Designing a minibinder against a Variovorax HeH/LEM domain protein

The target is a HeH/LEM domain-containing protein from Variovorax, or possibly one domain of it, and the binder is a helical minibinder of 76 residues.

Target sequence: MELVEVEILTQTITQRYGVLSQGDILRTDAAFARHLVKESFSGKYVNPKDDVEPTTDTVADGPKPSDGLTVTELKAALEGKGIPIPEGAKKPDLVALLDGAA

Starting binder: SPPPITVKDLADMLQKIVDKVAKDPKVTDKDFVKDVVKVYNEYNKSLEEHGEPRSDEGEKAFDKANLRNRAIMKNR

The two are predicted to dock like this:
Amino acid sequence: MELVEVEILTQTITQRYGVLSQGDILRTDAAFARHLVKESFSGKYVNPKDDVEPTTDTVADGPKPSDGLTVTELKAALEGKGIPIPEGAKKPDLVALLDGAA
Amino acid sequence: SPPPITVKDLADMLQKIVDKVAKDPKVTDKDFVKDVVKVYNEYNKSLEEHGEPRSDEGEKAFDKANLRNRAIMKNR
């Protein structure tokens, strides 16, 4: 289970943790952290990278032309380079085409 | 012997605390926290005594109380 750190901005009473005071650093799961930040407005993410929609993508390598791009952005980059997009291409296929054409 | 505290009971208890805050400007934020902590302790004790898990609905009930108290205090 991957934990997220939230800095508490205002006192709040939670059922899970009891009283959280302004300035506390809470390590909790991503769903509860999002709840505190986006729904309770009681905290902020310590690490701004955690302020994202839940996803299963795990792109952690160094910078590549495809790094961090969505399928739509990959297609636009390939079109800009004049590379035809294969019918039914999946994200890994588009990544390979873009990186190979660098 | 005491019956379990339901999420509806929790929400009602928290609503009464928030209503007191709204009605009486002499009720401080410290008084609010003290009252909510009492409810928190009673509810968690009830869950443990009856072998019931914590729920998202319970968390949302506390959240609503916190937000409403915060709004009331801001407008004073």

The site on the target has two parts: a loop from Thr10 to Val19, and a helical face that includes Phe32, His35, Glu39 and Ser40 and leads into Phe41 and Ser42. The binder meets it with its second and third helices and the loop between them. Every structure and every effect on binding here is a computational prediction, not a measurement. Each trial makes substitutions in the binder and is judged against the baseline, the best design up to that point.

1. We change Asp29 to Glu and Asp63 to Glu. Asp29, in the second helix, hydrogen-bonds to target Gln11; Asp63, in the third, lies against target His35 and Ser40 and hydrogen-bonds to the serine. Think of the pair as a predicted downgrade to binding. The variant cannot be placed reliably on the target. Both charges are preserved, so the extra length may be the trouble, though we cannot say at which position.

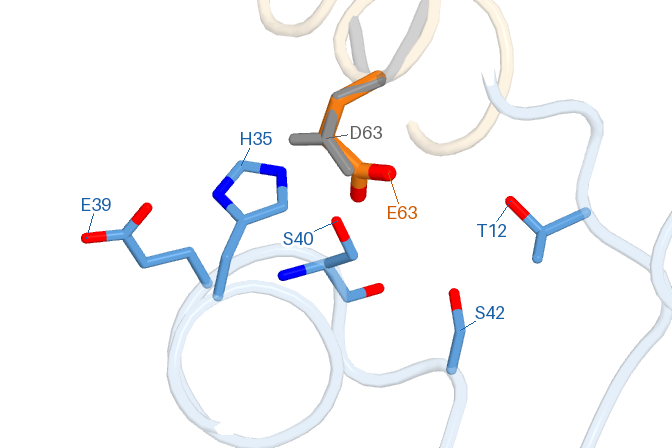
Asp63 to Glu laid onto the earlier design's pose near target His35, Glu39 and Ser40, with the old side chain gray, the new one orange and target residues blue. Here and below, any dashes link polar atoms that lie close in one sampled model; the description keeps to bonds found in a majority of the models.

2. We change Arg70 to Lys. This third-helix arginine rests on target Thr10 and hydrogen-bonds to Ser42 and the backbone of Ser40 and Phe41. After the substitution, the binder is predicted to hold on more loosely than the baseline, and its position becomes uncertain. Charge alone seems insufficient: lysine's single amine probably cannot bridge as many partners as a guanidinium group.

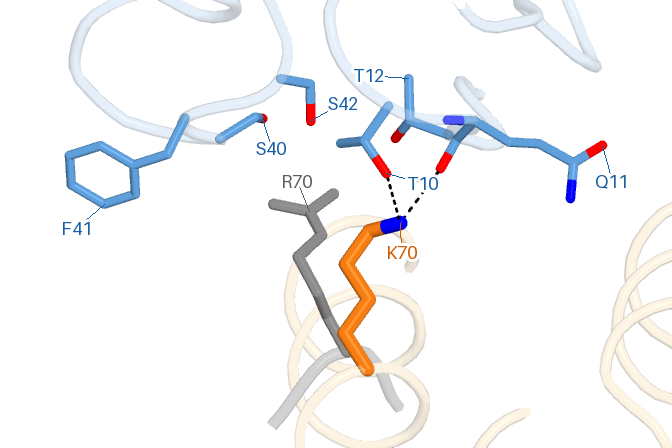
Arg70 to Lys, with target Thr10, Ser40, Phe41 and Ser42.

3. We change Glu59 to Leu. From the third helix, Glu59 touches target Thr14, Gln15 and Phe32 and hydrogen-bonds to the backbone of Gln15 and Arg16. The binder bearing leucine is predicted to stick far worse than the baseline, with no dependable binding mode. Leucine cannot accept hydrogen bonds, so it would presumably cover those backbone amides without satisfying them.

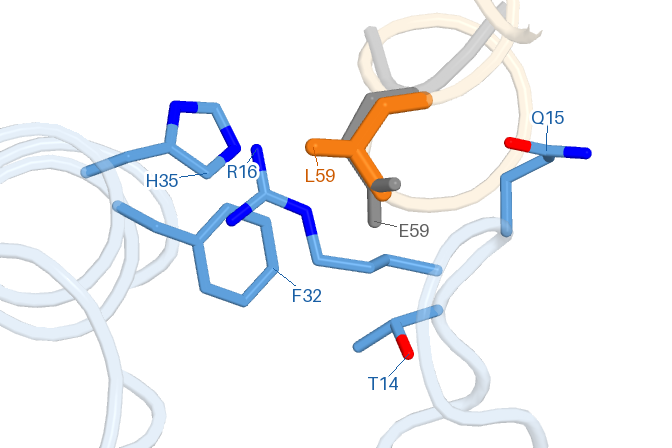
Glu59 to Leu laid onto the earlier design's pose, with target Thr14, Gln15, Arg16 and Phe32.

4. We change Val33 to Thr and Asp63 to His. Val33, in the second helix, only grazes target Gln11, Ile13 and Val19, while Asp63 contacts target His35 and Ser40. The computed interface is likely worse than the baseline's, and the docking is unresolved. A hydroxyl beside hydrophobic residues or a rigid ring against the target helix could each be responsible.

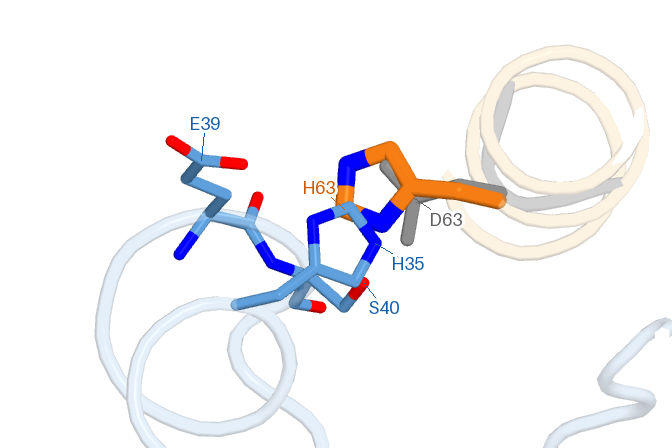
Asp63 to His laid onto the earlier design's pose, with target His35, Glu39 and Ser40.

5. We change Asn66 to Lys. This third-helix asparagine nestles against target Thr12 and Ile13, hydrogen-bonding to the threonine and to the isoleucine's backbone. If the binder takes on lysine, its predicted engagement is severely impaired, and no convincing complex emerges. A long, charged side chain is probably a poor substitute for a compact amide that can both donate and accept hydrogen bonds.

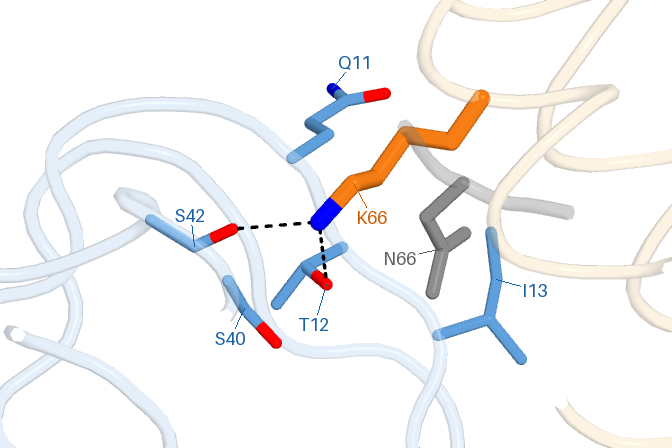
Asn66 to Lys, with target Gln11, Thr12 and Ile13.

6. We change Arg70 to Asp, at the position that links target Thr10 with Ser40, Phe41 and Ser42. Think of this as a downgrade to modelled binding. The binder's placement is again doubtful. Aspartate is much shorter and cannot donate hydrogen bonds to backbone carbonyls, which fits the idea that arginine's reach and multiple donors matter.

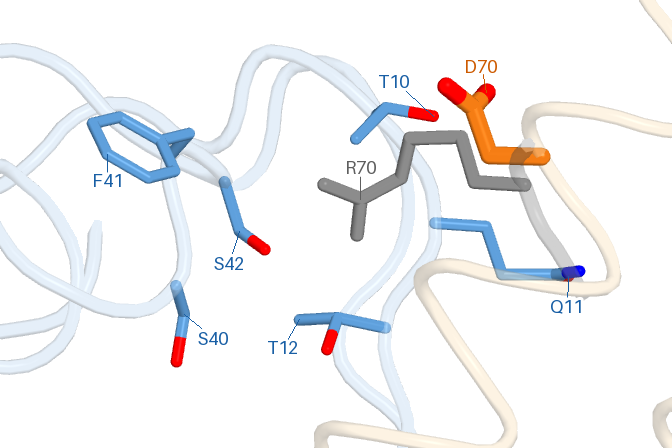
Arg70 to Asp, with target Thr10, Ser40, Phe41 and Ser42.

7. We change Gly58 to Tyr and Glu59 to Asn. Gly58 just brushes target Gln15, and its neighbor Glu59 bonds to the backbone of target Gln15 and Arg16. After these substitutions, the binder is expected to hold on far more loosely than the baseline. There is no trustworthy arrangement to inspect. Tyrosine may crowd the loop, or asparagine may lack the necessary reach and charge; the trial does not separate the two.

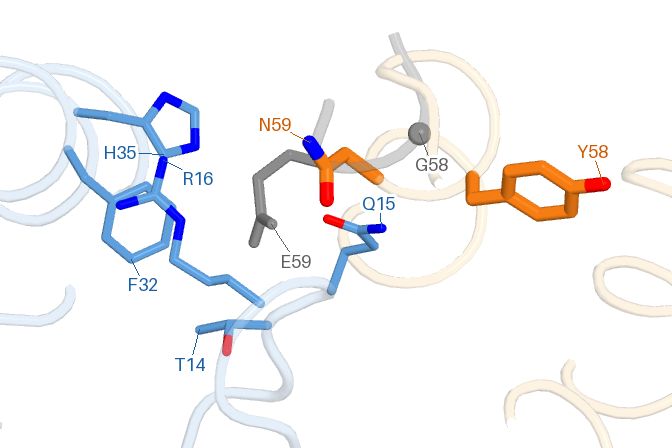
Gly58 to Tyr and Glu59 to Asn, with target Thr14, Gln15, Arg16 and Phe32.

8. We change Leu67 to Ser. This third-helix leucine makes only glancing contact with target Glu39, Ser40 and Phe41. The binder bearing serine is predicted to stick worse than the baseline and has no well-defined position. Such light contacts do not explain the loss, though serine's weaker helix-forming tendency might contribute.

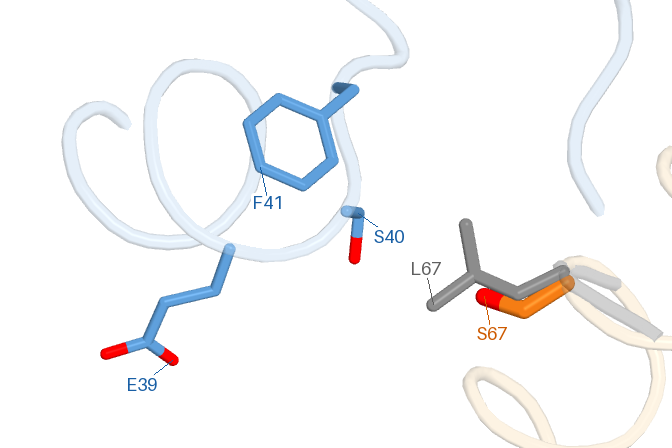
Leu67 to Ser, with target Glu39, Ser40 and Phe41.

9. We change Asp63 to Gln, this time altering only the residue that touches target His35 and hydrogen-bonds to Ser40. The modelled interface is likely worse than the baseline's, with the fit left uncertain. Glutamate, histidine and glutamine have now all appeared here in poorer designs, suggesting that larger polar side chains fit badly, although only glutamine is tested alone.

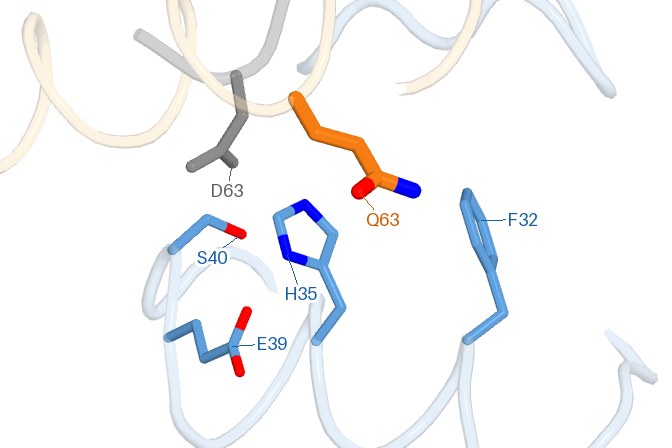
Asp63 to Gln, with target Phe32, His35, Glu39 and Ser40.

10. We change Phe62 to Met and Arg70 to Trp. Phe62, in the third helix, leans on target Ile13 and Gln15, while Arg70 bonds to the target from Ser40 to Ser42. If the binder takes on both, its computed engagement is greatly impaired, and it finds no reliable seat. Losing arginine's hydrogen bonds probably hurts, as before, but losing the phenyl ring may also count.

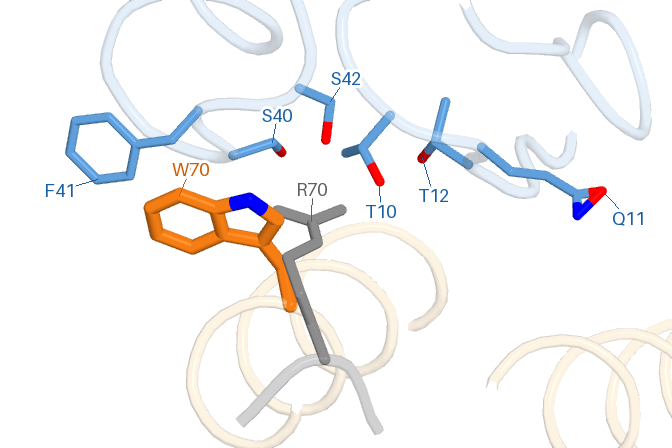
Arg70 to Trp, with target Thr10, Ser40, Phe41 and Ser42.

11. We change Tyr40 to His and Glu59 to Leu. Tyr40, in the second helix, lies across target Gln15 and Gly18, and Glu59 bonds to the backbone of the same loop. Think of the combination as a predicted downgrade. It yields no credible docking. Leu59 is damaging by itself and could account for this, so we learn little about histidine.

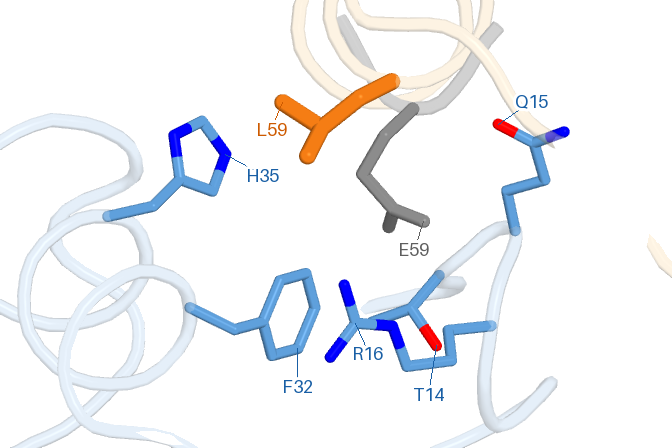
Glu59 to Leu, with target Thr14, Gln15, Arg16 and Phe32.

12. We change Tyr40 to Arg, replacing the ring that rests on target Gln15 and Gly18. After the substitution, the binder is predicted to hold on more tightly than the baseline. Arg40 keeps both contacts and adds hydrogen bonds to the backbone of target Thr14, Gln15 and Arg16, probably because its flexible donors can reach the loop's exposed carbonyls. Binder Val33 now packs against target Ile13 and binder Asn44 bonds to the Gln15 backbone, while Glu59 loses contact with target Thr14 and Asp63 its bond to target Ser40. Arg40 joins the baseline.

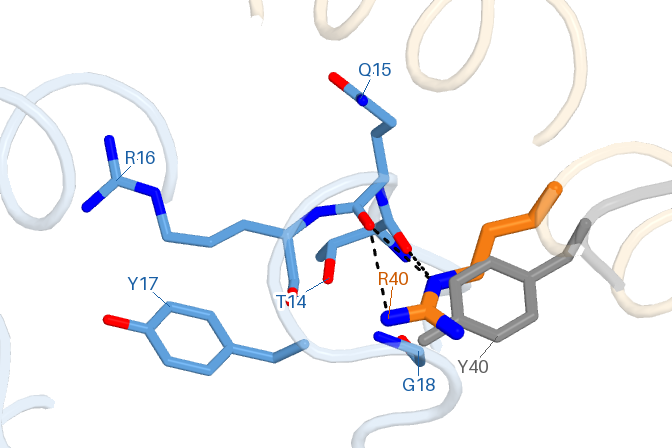
Tyr40 to Arg, with target Thr14, Gln15, Arg16 and Gly18.

13. We change Asp56 to Ile and Asp63 to Leu, both in the third helix. Asp56 has no consistent target contact; Asp63 now hydrogen-bonds to target His35, touches Ser40 and sits near the like charge of Glu39. The binder bearing both is predicted to stick about as well as the baseline. Both new side chains meet target His35, Leu63 also touches Ser40, and binder Glu59 gains a salt bridge to target Arg16. However, binder Arg40 loses its bond to the Arg16 backbone and Asn66 its bond to target Thr12. Gains and losses may cancel, and the baseline is unchanged.

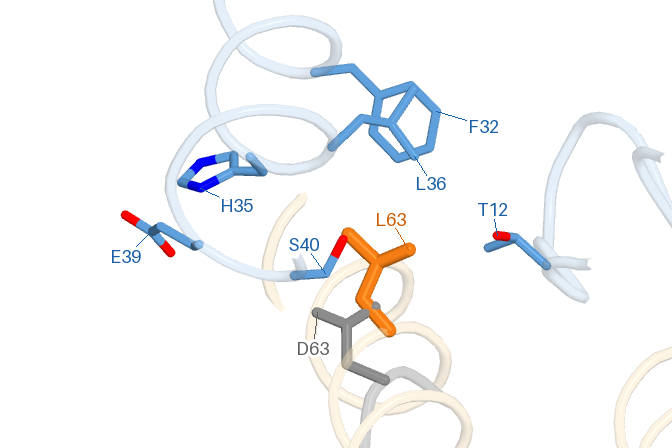
Asp63 to Leu, with target Phe32, His35, Glu39 and Ser40.

14. We change Arg40 to Ile, at the position that bonds to the target backbone from Thr14 to Arg16 and covers Gln15 and Gly18. The computed interface is likely worse than the baseline's. Ile40 retains only the contact with target Gln15. Together with the tyrosine comparison, this suggests that the loop rewards hydrogen bonding more than nonpolar cover.

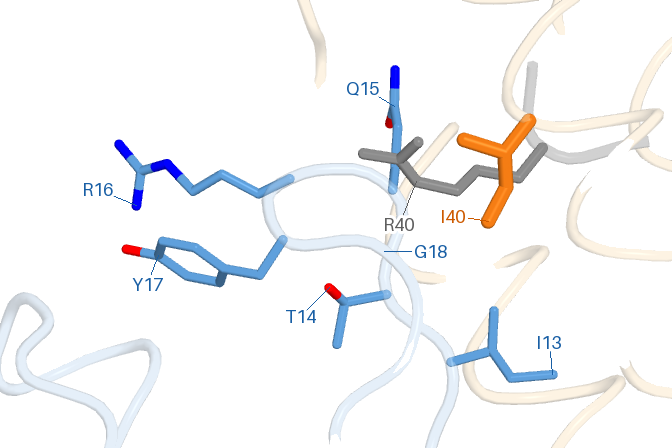
Arg40 to Ile, with target Thr14, Gln15, Arg16 and Gly18.

15. We change Arg54 to Tyr. Arg54, in the binder's connecting loop, touches target Gln15 and lies close to the like charge of target Arg16. If the binder takes on tyrosine, its predicted engagement is roughly preserved. Tyr54 rests against both residues, but removing the repulsion while adding no hydrogen bond is apparently not enough. The baseline keeps Arg54.

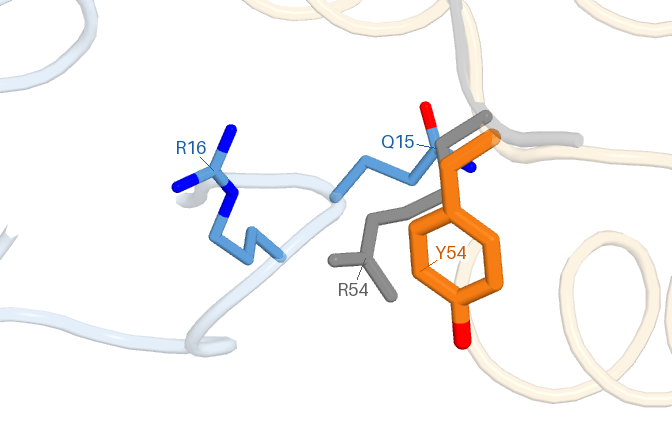
Arg54 to Tyr, with target Gln15 and Arg16.

16. We change Asn66 to Ala, replacing the amide that bonds to target Thr12 and the Ile13 backbone. Think of this as a downgrade to expected binding. Ala66 scarcely reaches Thr12 and makes neither bond. Since lysine also fares badly, the position seems to need a side chain of asparagine's size and polarity.

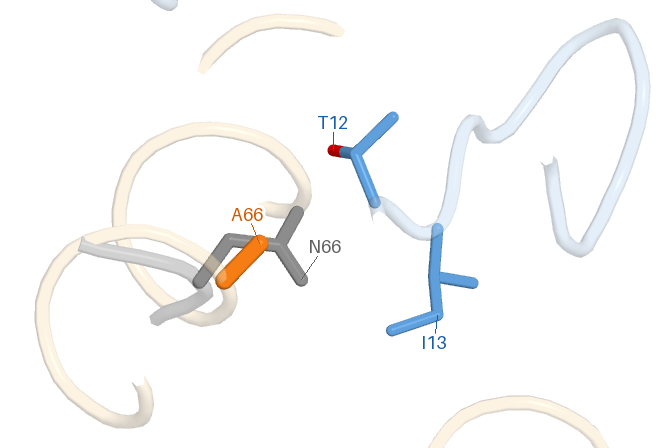
Asn66 to Ala, with target Thr12 and Ile13.

17. We change Arg54 to Asn and Asp63 to Leu. Arg54 touches target Gln15 near the positive Arg16, and Asp63 contacts target His35 and Ser40 near the negative Glu39. After these substitutions, the binder is predicted to hold on far more tightly than the baseline. Asn54 hydrogen-bonds to target Gln15 and lies against Arg16, while Leu63 fits against target Phe32, His35 and Ser40. Binder Glu59 gains a salt bridge to target Arg16 and Lys60 meets target His35, although Asn66 loses its bond to target Thr12. Replacing two like-charge pairings with complementary contacts plausibly explains the gain, which belongs to the pair. Both substitutions enter the baseline.

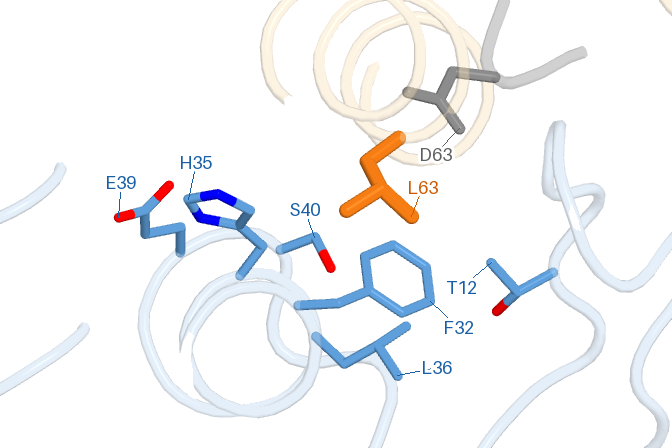
Asp63 to Leu, with target Phe32, His35, Glu39 and Ser40.

18. We change Asp56 to Ile on this baseline, where the aspartate only skims target Ala31 and His35. The binder bearing isoleucine is predicted to stick better than the baseline. Ile56 presses against target Phe32 and His35, probably extending the nonpolar patch formed by Leu63, and binder Phe62 picks up target Thr14. Ile56 is kept. This design differs from the neutral one in trial 13 only by Asn54, so asparagine does contribute in this setting.

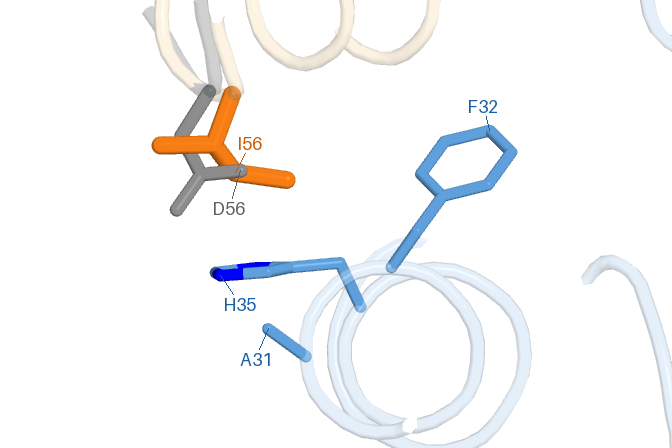
Asp56 to Ile, with target Ala31, Phe32 and His35.

The best design overall carries Tyr40 to Arg, Arg54 to Asn, Asp56 to Ile and Asp63 to Leu. It is predicted to bind far better than the start, with a confidently modelled interface.

Final binder: SPPPITVKDLADMLQKIVDKVAKDPKVTDKDFVKDVVKVRNEYNKSLEEHGEPNSIEGEKAFLKANLRNRAIMKNR

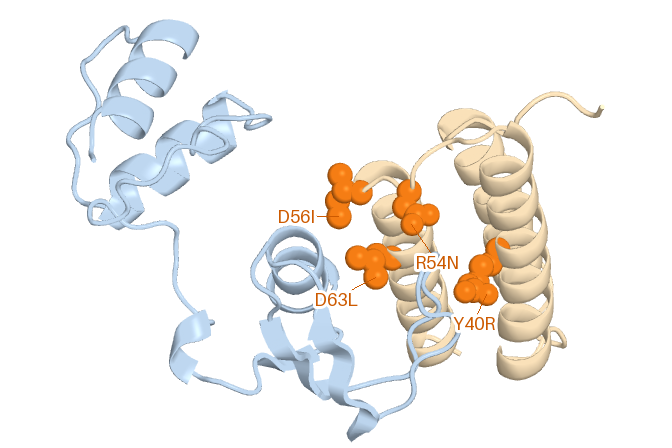
The final complex, with the target pale blue, the binder pale orange and side chains that differ from the start as orange spheres.

The predictions favor polar side chains that satisfy the target's exposed backbone. On the binder, that means arginine at 40 and glutamate at 59 for the target's Thr14 to Arg16 stretch, asparagine at 66 for its Ile13, and arginine at 70 for its Gln11 and Ser40, as well as the Thr12 and Ser42 side chains. Asparagine is favored at 54, where it joins binder Asn44 in bonding to target Gln15.

Against the target's Phe32 and His35, the predictions favor aliphatic side chains: isoleucine at 56 and leucine at 63, in the company of Asn54, though Leu63 is never tested alone. Leucine at 67 is also worth keeping. Binder Phe32, Val33 and Val36 cover target Ile13, but their individual contributions are untested.

The changes to avoid are swapping the backbone-bonding residues for nonpolar ones, treating lysine as a stand-in for Arg70 or Asn66, and putting larger polar side chains at 63. Like charges near target Arg16 and Glu39 also seem best avoided, though removing them does not by itself guarantee a predicted gain.